Mutating a minibinder against a tRNA adenosine deaminase-associated protein

The target is a tRNA adenosine deaminase-associated protein from Acidothermus.

Target sequence: MRPRRPCGVGSTSESVERETTVSQLAALVAKDGHRWHGAEIDLGELRDIDDLADAMRLAARGDEPVFVFVEEDDEWFAVVRIDGGEEPRVFVSDVRMLAVSDIAERFFADLVVDTAETETDDAVAGARMRADAQPGGDTGILADFGISAKQLVAMCRREGQVPADVITEIADQLGCVDEIEVYR

Starting binder: SERERSKRRLKRLLEQARMFYAAGDMAKYRLVIILVNALAPHMPRDDAEELLRTGGKAGRRRLANN

In silico complex, binder last:
């Protein structure tokens, strides 16, 4: 009646401990036809966006998209996307974190600054000092999956919204929520 | 050190702000200013005030504005 407890000394304890860690991690999902394949990414082992992009390209299935969702300390999230070996696209929920988070700066600051020619909400953003989030980067990053730029920005500005919940909502729209929940 | 990293980060942001402003790239300029304003409160006050007042490398900005 007792389940064959895993005799492998490292597989049971270390894997379980890693899985119970709160979501300050990067989760990768790669589209493969009508399915998604998930993996965990350790950003601490990577130097910058180029390293992350290389890892994403290795996970890619043909020309289908690969996403990485990053979150840190319930403060912010990012969506990273690569299609068919193209350059990475990035959206961040709050650009202020690019200045104060080592992870956000190391991976996303240069790319988000380079993308800043998106002027759609400058007048709205320029006046508030206490606006909850200042999203930035490629706000159209999910448009082909049915989340418009306006919707994505609005999701980041809802009162009481936490990054993990927004990521879950996005993953549900993409159809990959089960693949992400394994690594959270 | 984390203090020195923050000082380098602010100096780089101020240099970027000057560069984008001189190039007329107001979208990037405004974003960089948002980052400066986000970072400065998280630094020791004397360090932030010194760099903002002198501009770090922006103290040499007279050439870029002329």
């Amino acid at each position: 009646m007792r389940p064959r407890r895993p005799c492998g000394v490292g597989s049971t304890s270390e894997s379980v401990e890693r899985e119970t860690t709160v979501s300050q991690l990067a989760a990768l999902v790669a589209k493969d036809g009508h399915r998604w394949h998930g993996a965990e990414i350790d950003l601490g082992e990577l130097r910058d966006i180029d390293d992350l992009a290389d890892a994403m390209r290795l996970a890619a299935r043909g020309d289908e998209p690969v996403f990485v969702f990053v979150e840190e300390d319930d403060e912010w999230f990012a969506v990273v996307r690569i299609d068919g070996g193209e350059e990475p696209r990035v959206f961040v929920s709050d650009v202020r974190m690019l200045a104060v988070s080592d992870i956000a700066e190391r991976f996303f600051a240069d790319l988000v600054v380079d993308t800043a020619e998106t002027e759609t909400d400058d007048a709205v953003a320029g006046a508030r000092m206490r606006a909850d989030a200042q999203p930035g980067g490629d706000t159209g990053i999910l448009a082909d999956f049915g989340i418009s730029a306006k919707q994505l920005v609005a999701m980041c500005r809802r009162e009481g919204q936490v990054p993990a919940d927004v990521i879950t909502e996005i993953a549900d729209q993409l159809g990959c929520v089960d693949e992400i929940e394994v690594y959270r | 050190s984390e203090r020195e990293r923050s000082k380098r980060r602010l100096k780089r942001l101020l240099e970027q702000a000057r560069m984008f402003y001189a190039a007329g790239d107001m979208a990037k300029y405004r974003l960089v200013i948002i980052l400066v304003n986000a970072l400065a409160p998280h630094m020791p006050r004397d360090d932030a005030e010194e760099l903002l007042r002198t501009g770090g490398k922006a103290g040499r900005r007279r050439l870029a504005n002329n």

Every structure and binding outcome here is a computer prediction, not a measurement.

1. We begin by changing the binder's R to K at position 5 and H to K at position 42. R5 forms a salt bridge with target D102, and H42 rests against target V100. The pair is predicted to stabilize the complex and becomes our reference, the best design so far. Both lysines keep their predecessors' contacts, so the interface leaves the gain unexplained.

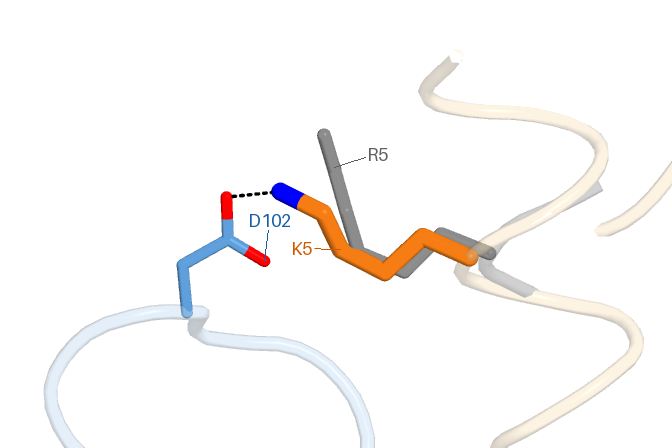
R5K beside target D102, with the old side chain gray, the new one orange and target residues blue. The close-ups each come from a single predicted structure, whose polar contacts are dashed; the text follows the consensus of the predictions, so the two can differ.

2. Next come K to Y at position 5, which bridges to target D102, and K to L at position 28, which lies against target V113 and D114. The predicted effect is strongly negative, and the model cannot place the binder reliably. Removing positive charge beside acidic residues may contribute, but we cannot separate the mutations.

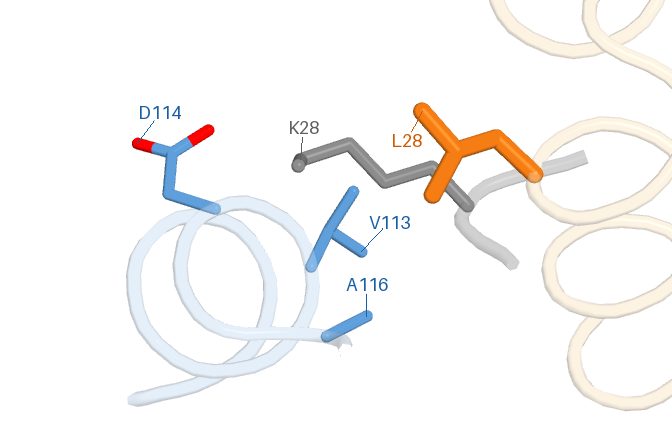
K28L near target V113, D114 and A116, with the variant overlaid on the earlier pose.

3. In the binder's fourth helix, we change K to P at position 57 and R to A at position 62. Neither residue consistently touches the target. This is expected to help, and both mutations join the reference. The new residues also stay clear of the target, so any benefit is presumably indirect.

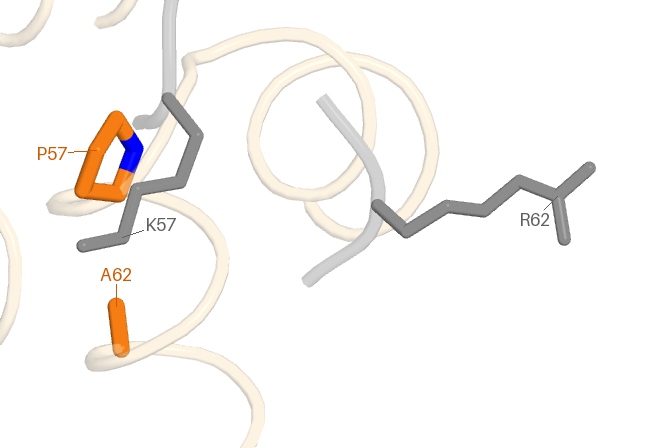
K57P and R62A, with no target residue near enough to draw.

4. Now take A to L at position 27 and K to L at position 42, in the binder's second helix. A27 sits against target loop residues E117 and T118, while K42 grazes target V100. The mutations are predicted to destabilize the complex severely, leaving no dependable binding mode. Leucine may crowd the loop, though losing K42 could also matter.

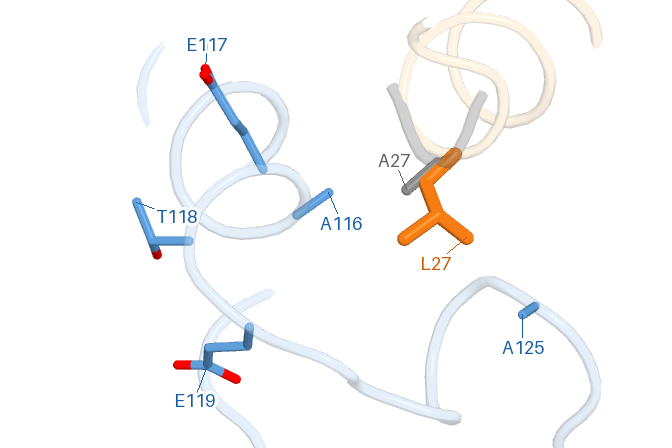
A27L with target A116, E117, T118, E119 and A125.

5. This trial changes I to S at position 34, which leans on target Q134, and L to H at position 39, which brushes target A99 and V100. We expect this to hurt badly. The binder's placement becomes uncertain, perhaps because both mutations make a hydrophobic stretch of its second helix more polar.

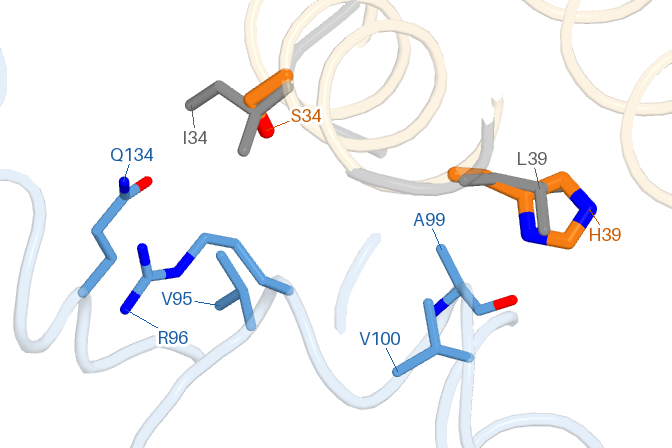
I34S and L39H, overlaid on the earlier pose, with target V95, R96, A99, V100 and Q134.

6. Here we have V to N at position 32, which has no lasting target contact, and A to D at position 38, which nestles against target R96. The predicted effect is large and negative, and no convincing complex emerges. Aspartate could in principle pair with arginine, but it may fit poorly in alanine's place; alternatively, N32 may disturb the binder's fold.

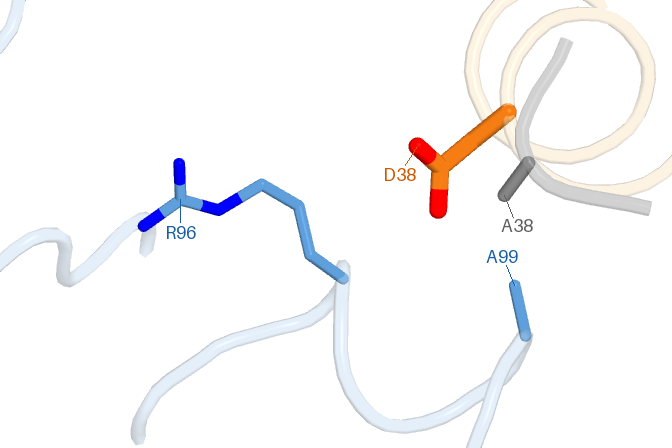
A38D beside target R96 and A99.

7. We combine K to A at position 5, the partner of target D102, with I to S at position 34, the neighbor of target Q134. Together they are predicted to destabilize the complex greatly. A5 loses contact, S34 only skims Q134, and binder E2 no longer sits near the like charge of D102. Serine at 34 has now appeared in two poor variants, which makes it a suspect without isolating it.

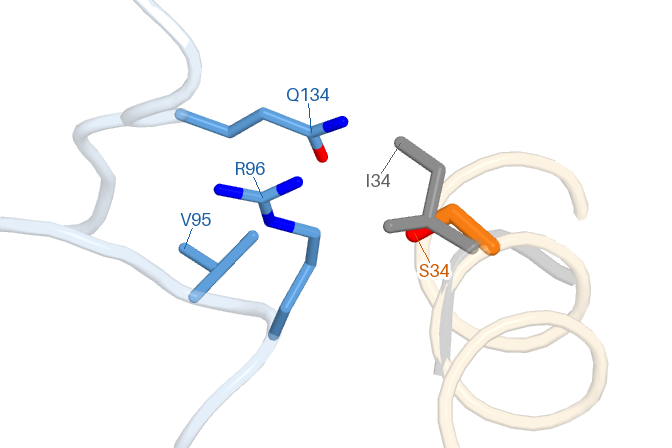
I34S with target V95, R96 and Q134.

8. Consider E to F at position 2 and L to Y at position 31. Binder E2 lies close to the similarly charged target D102, and L31 fits against the target's hydrophobic V95, V112 and V113. The combination is expected to hurt considerably, and the model finds no trustworthy arrangement. Tyrosine's bulk and hydroxyl may suit that patch poorly, outweighing any relief of repulsion.

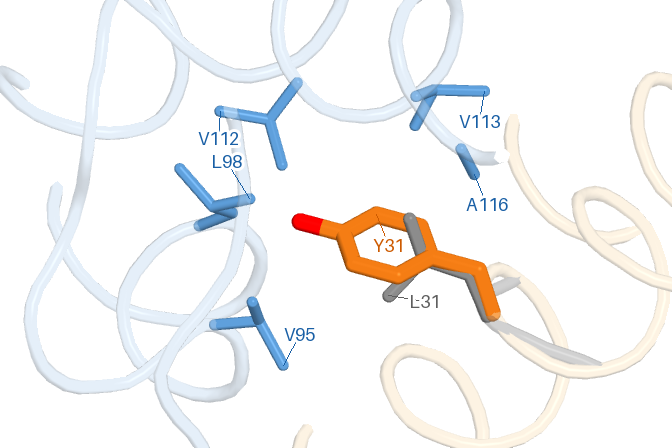
L31Y, overlaid on the earlier pose, among target V95, L98, V112, V113 and A116.

9. We turn to Q to L at position 16, which lightly touches target D110, and L to A at position 31, on the target's valine patch. The predicted effect is sharply negative, again without a reliable placement. Alanine probably leaves a gap against the valines, although leucine beside acidic D110 may share the blame.

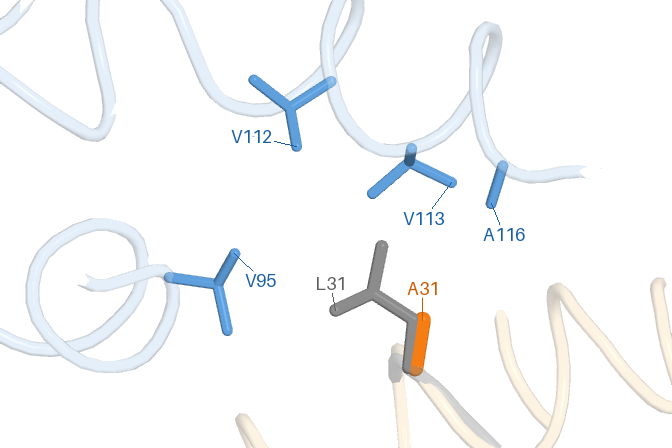
L31A, overlaid on the earlier pose, with target V95, V112, V113 and A116.

10. The mutations here are K to F at position 5, which pairs with target D102, and L to V at position 39, at the fringe of target A99 and V100. They are predicted to destabilize the complex substantially, and where the binder sits becomes unclear. An aromatic ring may be unwelcome beside D102, or valine, a poorer helix former, may unsettle the binder.

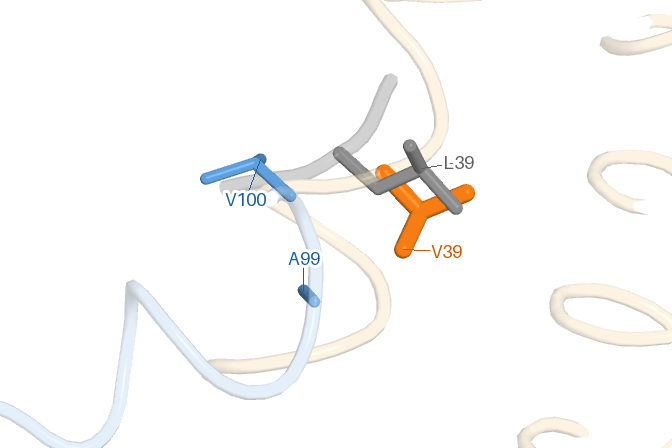
L39V near target A99 and V100.

11. Now we try R to K at position 9 and L to I at position 31. Binder R9 hydrogen bonds to the target's A99 backbone, bridges to D102 and lies along E105; L31 covers the valine patch. This is expected to hurt a great deal. K9 keeps the hydrogen bond and the E105 contact, but its salt bridge moves to E105. I31 merely brushes V113 and A116, while binder R30 and I34 pick up target V124 and V95, respectively. The interface seems to shift, perhaps because isoleucine branches too near the backbone to fill leucine's place.

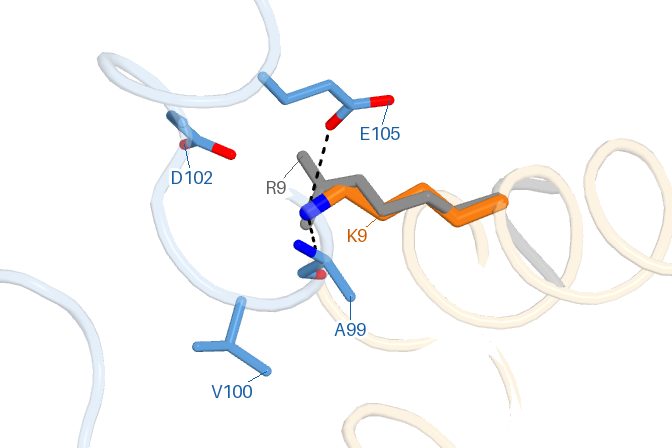
R9K with target A99, V100, D102 and E105, the old binder overlaid on the new pose.

12. We pair A to L at position 27, against target E117 and T118, with K to M at position 28. Binder K28 lies along target V113 and D114 and hydrogen bonds to the A116 backbone. The predicted effect is heavily negative, with no credible docking. Methionine lacks lysine's charge and hydrogen bond donor, and leucine may again crowd the loop.

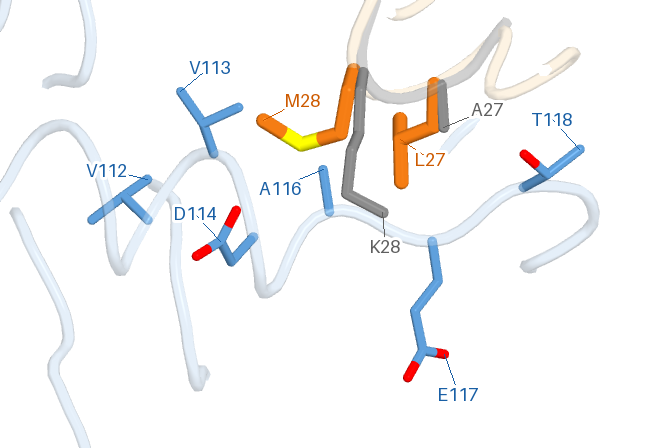
K28M and A27L, overlaid on the earlier pose, with target V112, V113, D114, A116, E117 and T118.

13. Next are A to G at position 27, beside the target loop, and L to F at position 31, on the target valines. These are predicted to destabilize the complex markedly. G27 scarcely reaches E117 and T118, while F31 keeps the valines and adds L98 and A116. Broader contact need not mean better fit: the ring may be too large, or glycine may loosen the helix.

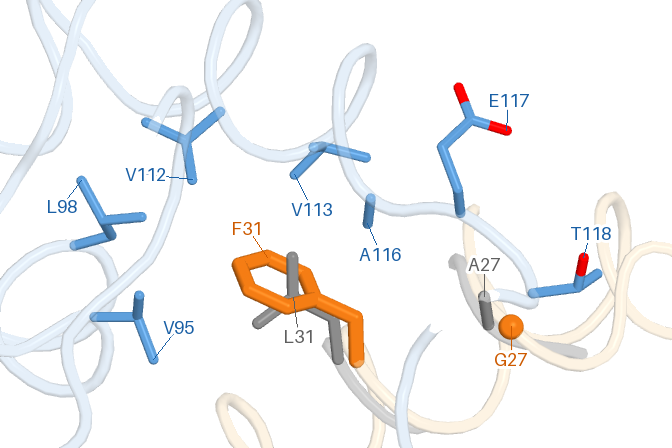
L31F and A27G with target V95, L98, V112, V113, A116, E117 and T118.

14. We change K to N at position 5, the salt bridge partner of target D102, and N to D at position 37, which has no regular target contact. The pair is expected to help, and it becomes the reference. Neither new residue holds a contact. Binder R9 also loses its hydrogen bond to target A99, and binder R12 loses a salt bridge to target E105. The contacts do not explain the gain, but a charge at position 5 appears dispensable.

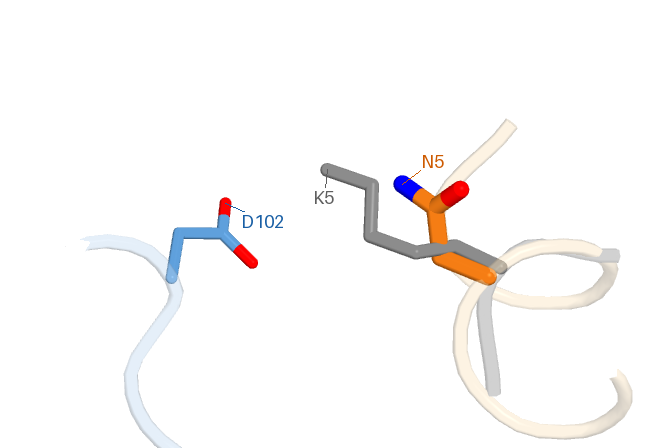
K5N near target D102.

15. This trial brings F to M at position 20, which rests on target V113, and A to M at position 27, which meets target E117. The predicted effect is negative, so the reference stands. Both methionines retain those contacts, and binder K28 gains a hydrogen bond to the target's D114 backbone. Flexible methionine may simply fit less snugly than a rigid ring or a compact methyl group.

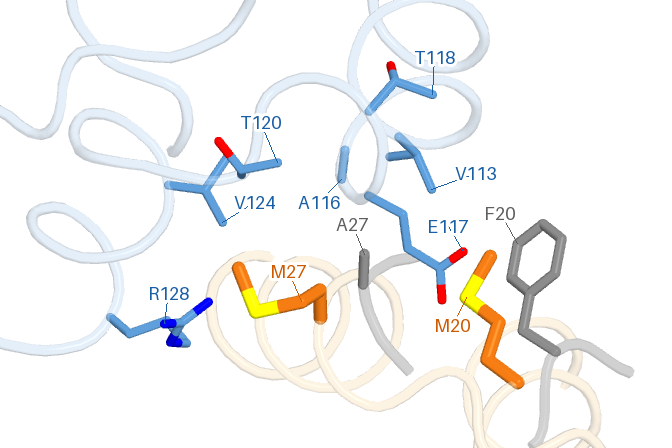
A27M and F20M with target V113, A116, E117, T118, T120, V124 and R128.

16. Take L to E at position 31, on the target valines, with P to I at position 44, in a binder loop without sustained target contact. The mutations are predicted to destabilize the complex drastically, and the model settles on no clear placement. Burying a charge against valines is the likeliest cost, though losing proline could also reshape the loop.

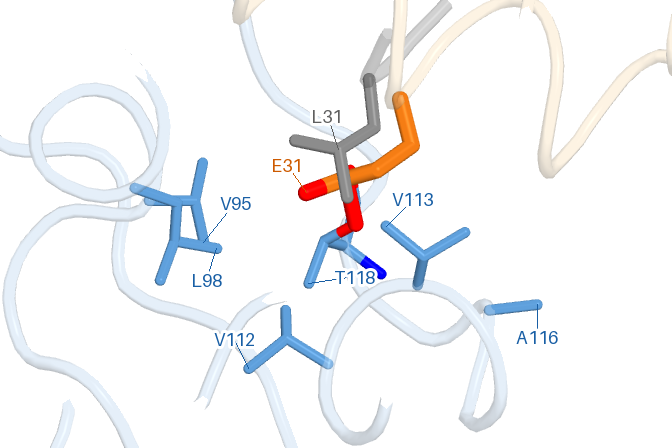
L31E among target V95, L98, V112, V113, A116 and T118.

The best design comes from trial 14. It carries R to N at position 5, N to D at 37, H to K at 42, K to P at 57 and R to A at 62. It is predicted to bind far better than the start, with a confidently modelled interface.

Final binder: SERENSKRRLKRLLEQARMFYAAGDMAKYRLVIILVDALAPKMPRDDAEELLRTGGPAGRRALANN

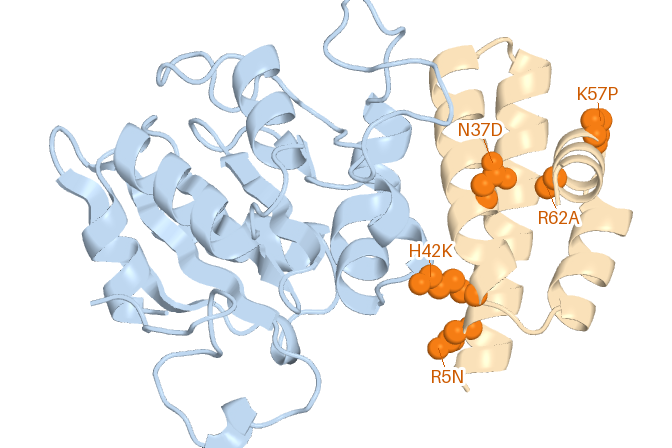
The final complex, with the target pale blue, the binder pale orange and side chains that differ from the start as orange spheres.

So what does this target want? The predictions favor a hydrophobic center flanked by positive charge. Binder L31 covers target V95, V112 and V113, supported by F20 on V113 and L35 on L98 and A99. On the binder's first helix, R8 pairs with target E105, R9 with D102 and E105, and R12 with D110. On its second, K28 lies along target V113 and D114, K42 meets V100, and the small A27 and A38 sit against E117 and R96.

Because mutations come in pairs, individual preferences remain inferences. Still, the predictions favor keeping leucine at 31, since every variant with a smaller, aromatic, charged or differently branched residue there fares much worse. They also favor alanine at 27 over glycine or longer chains, lysine at 28 over purely hydrophobic ones, and avoiding serine at 34, aspartate at 38 and aromatics at 5. The predicted gains come from peripheral positions, with the hydrophobic center left intact.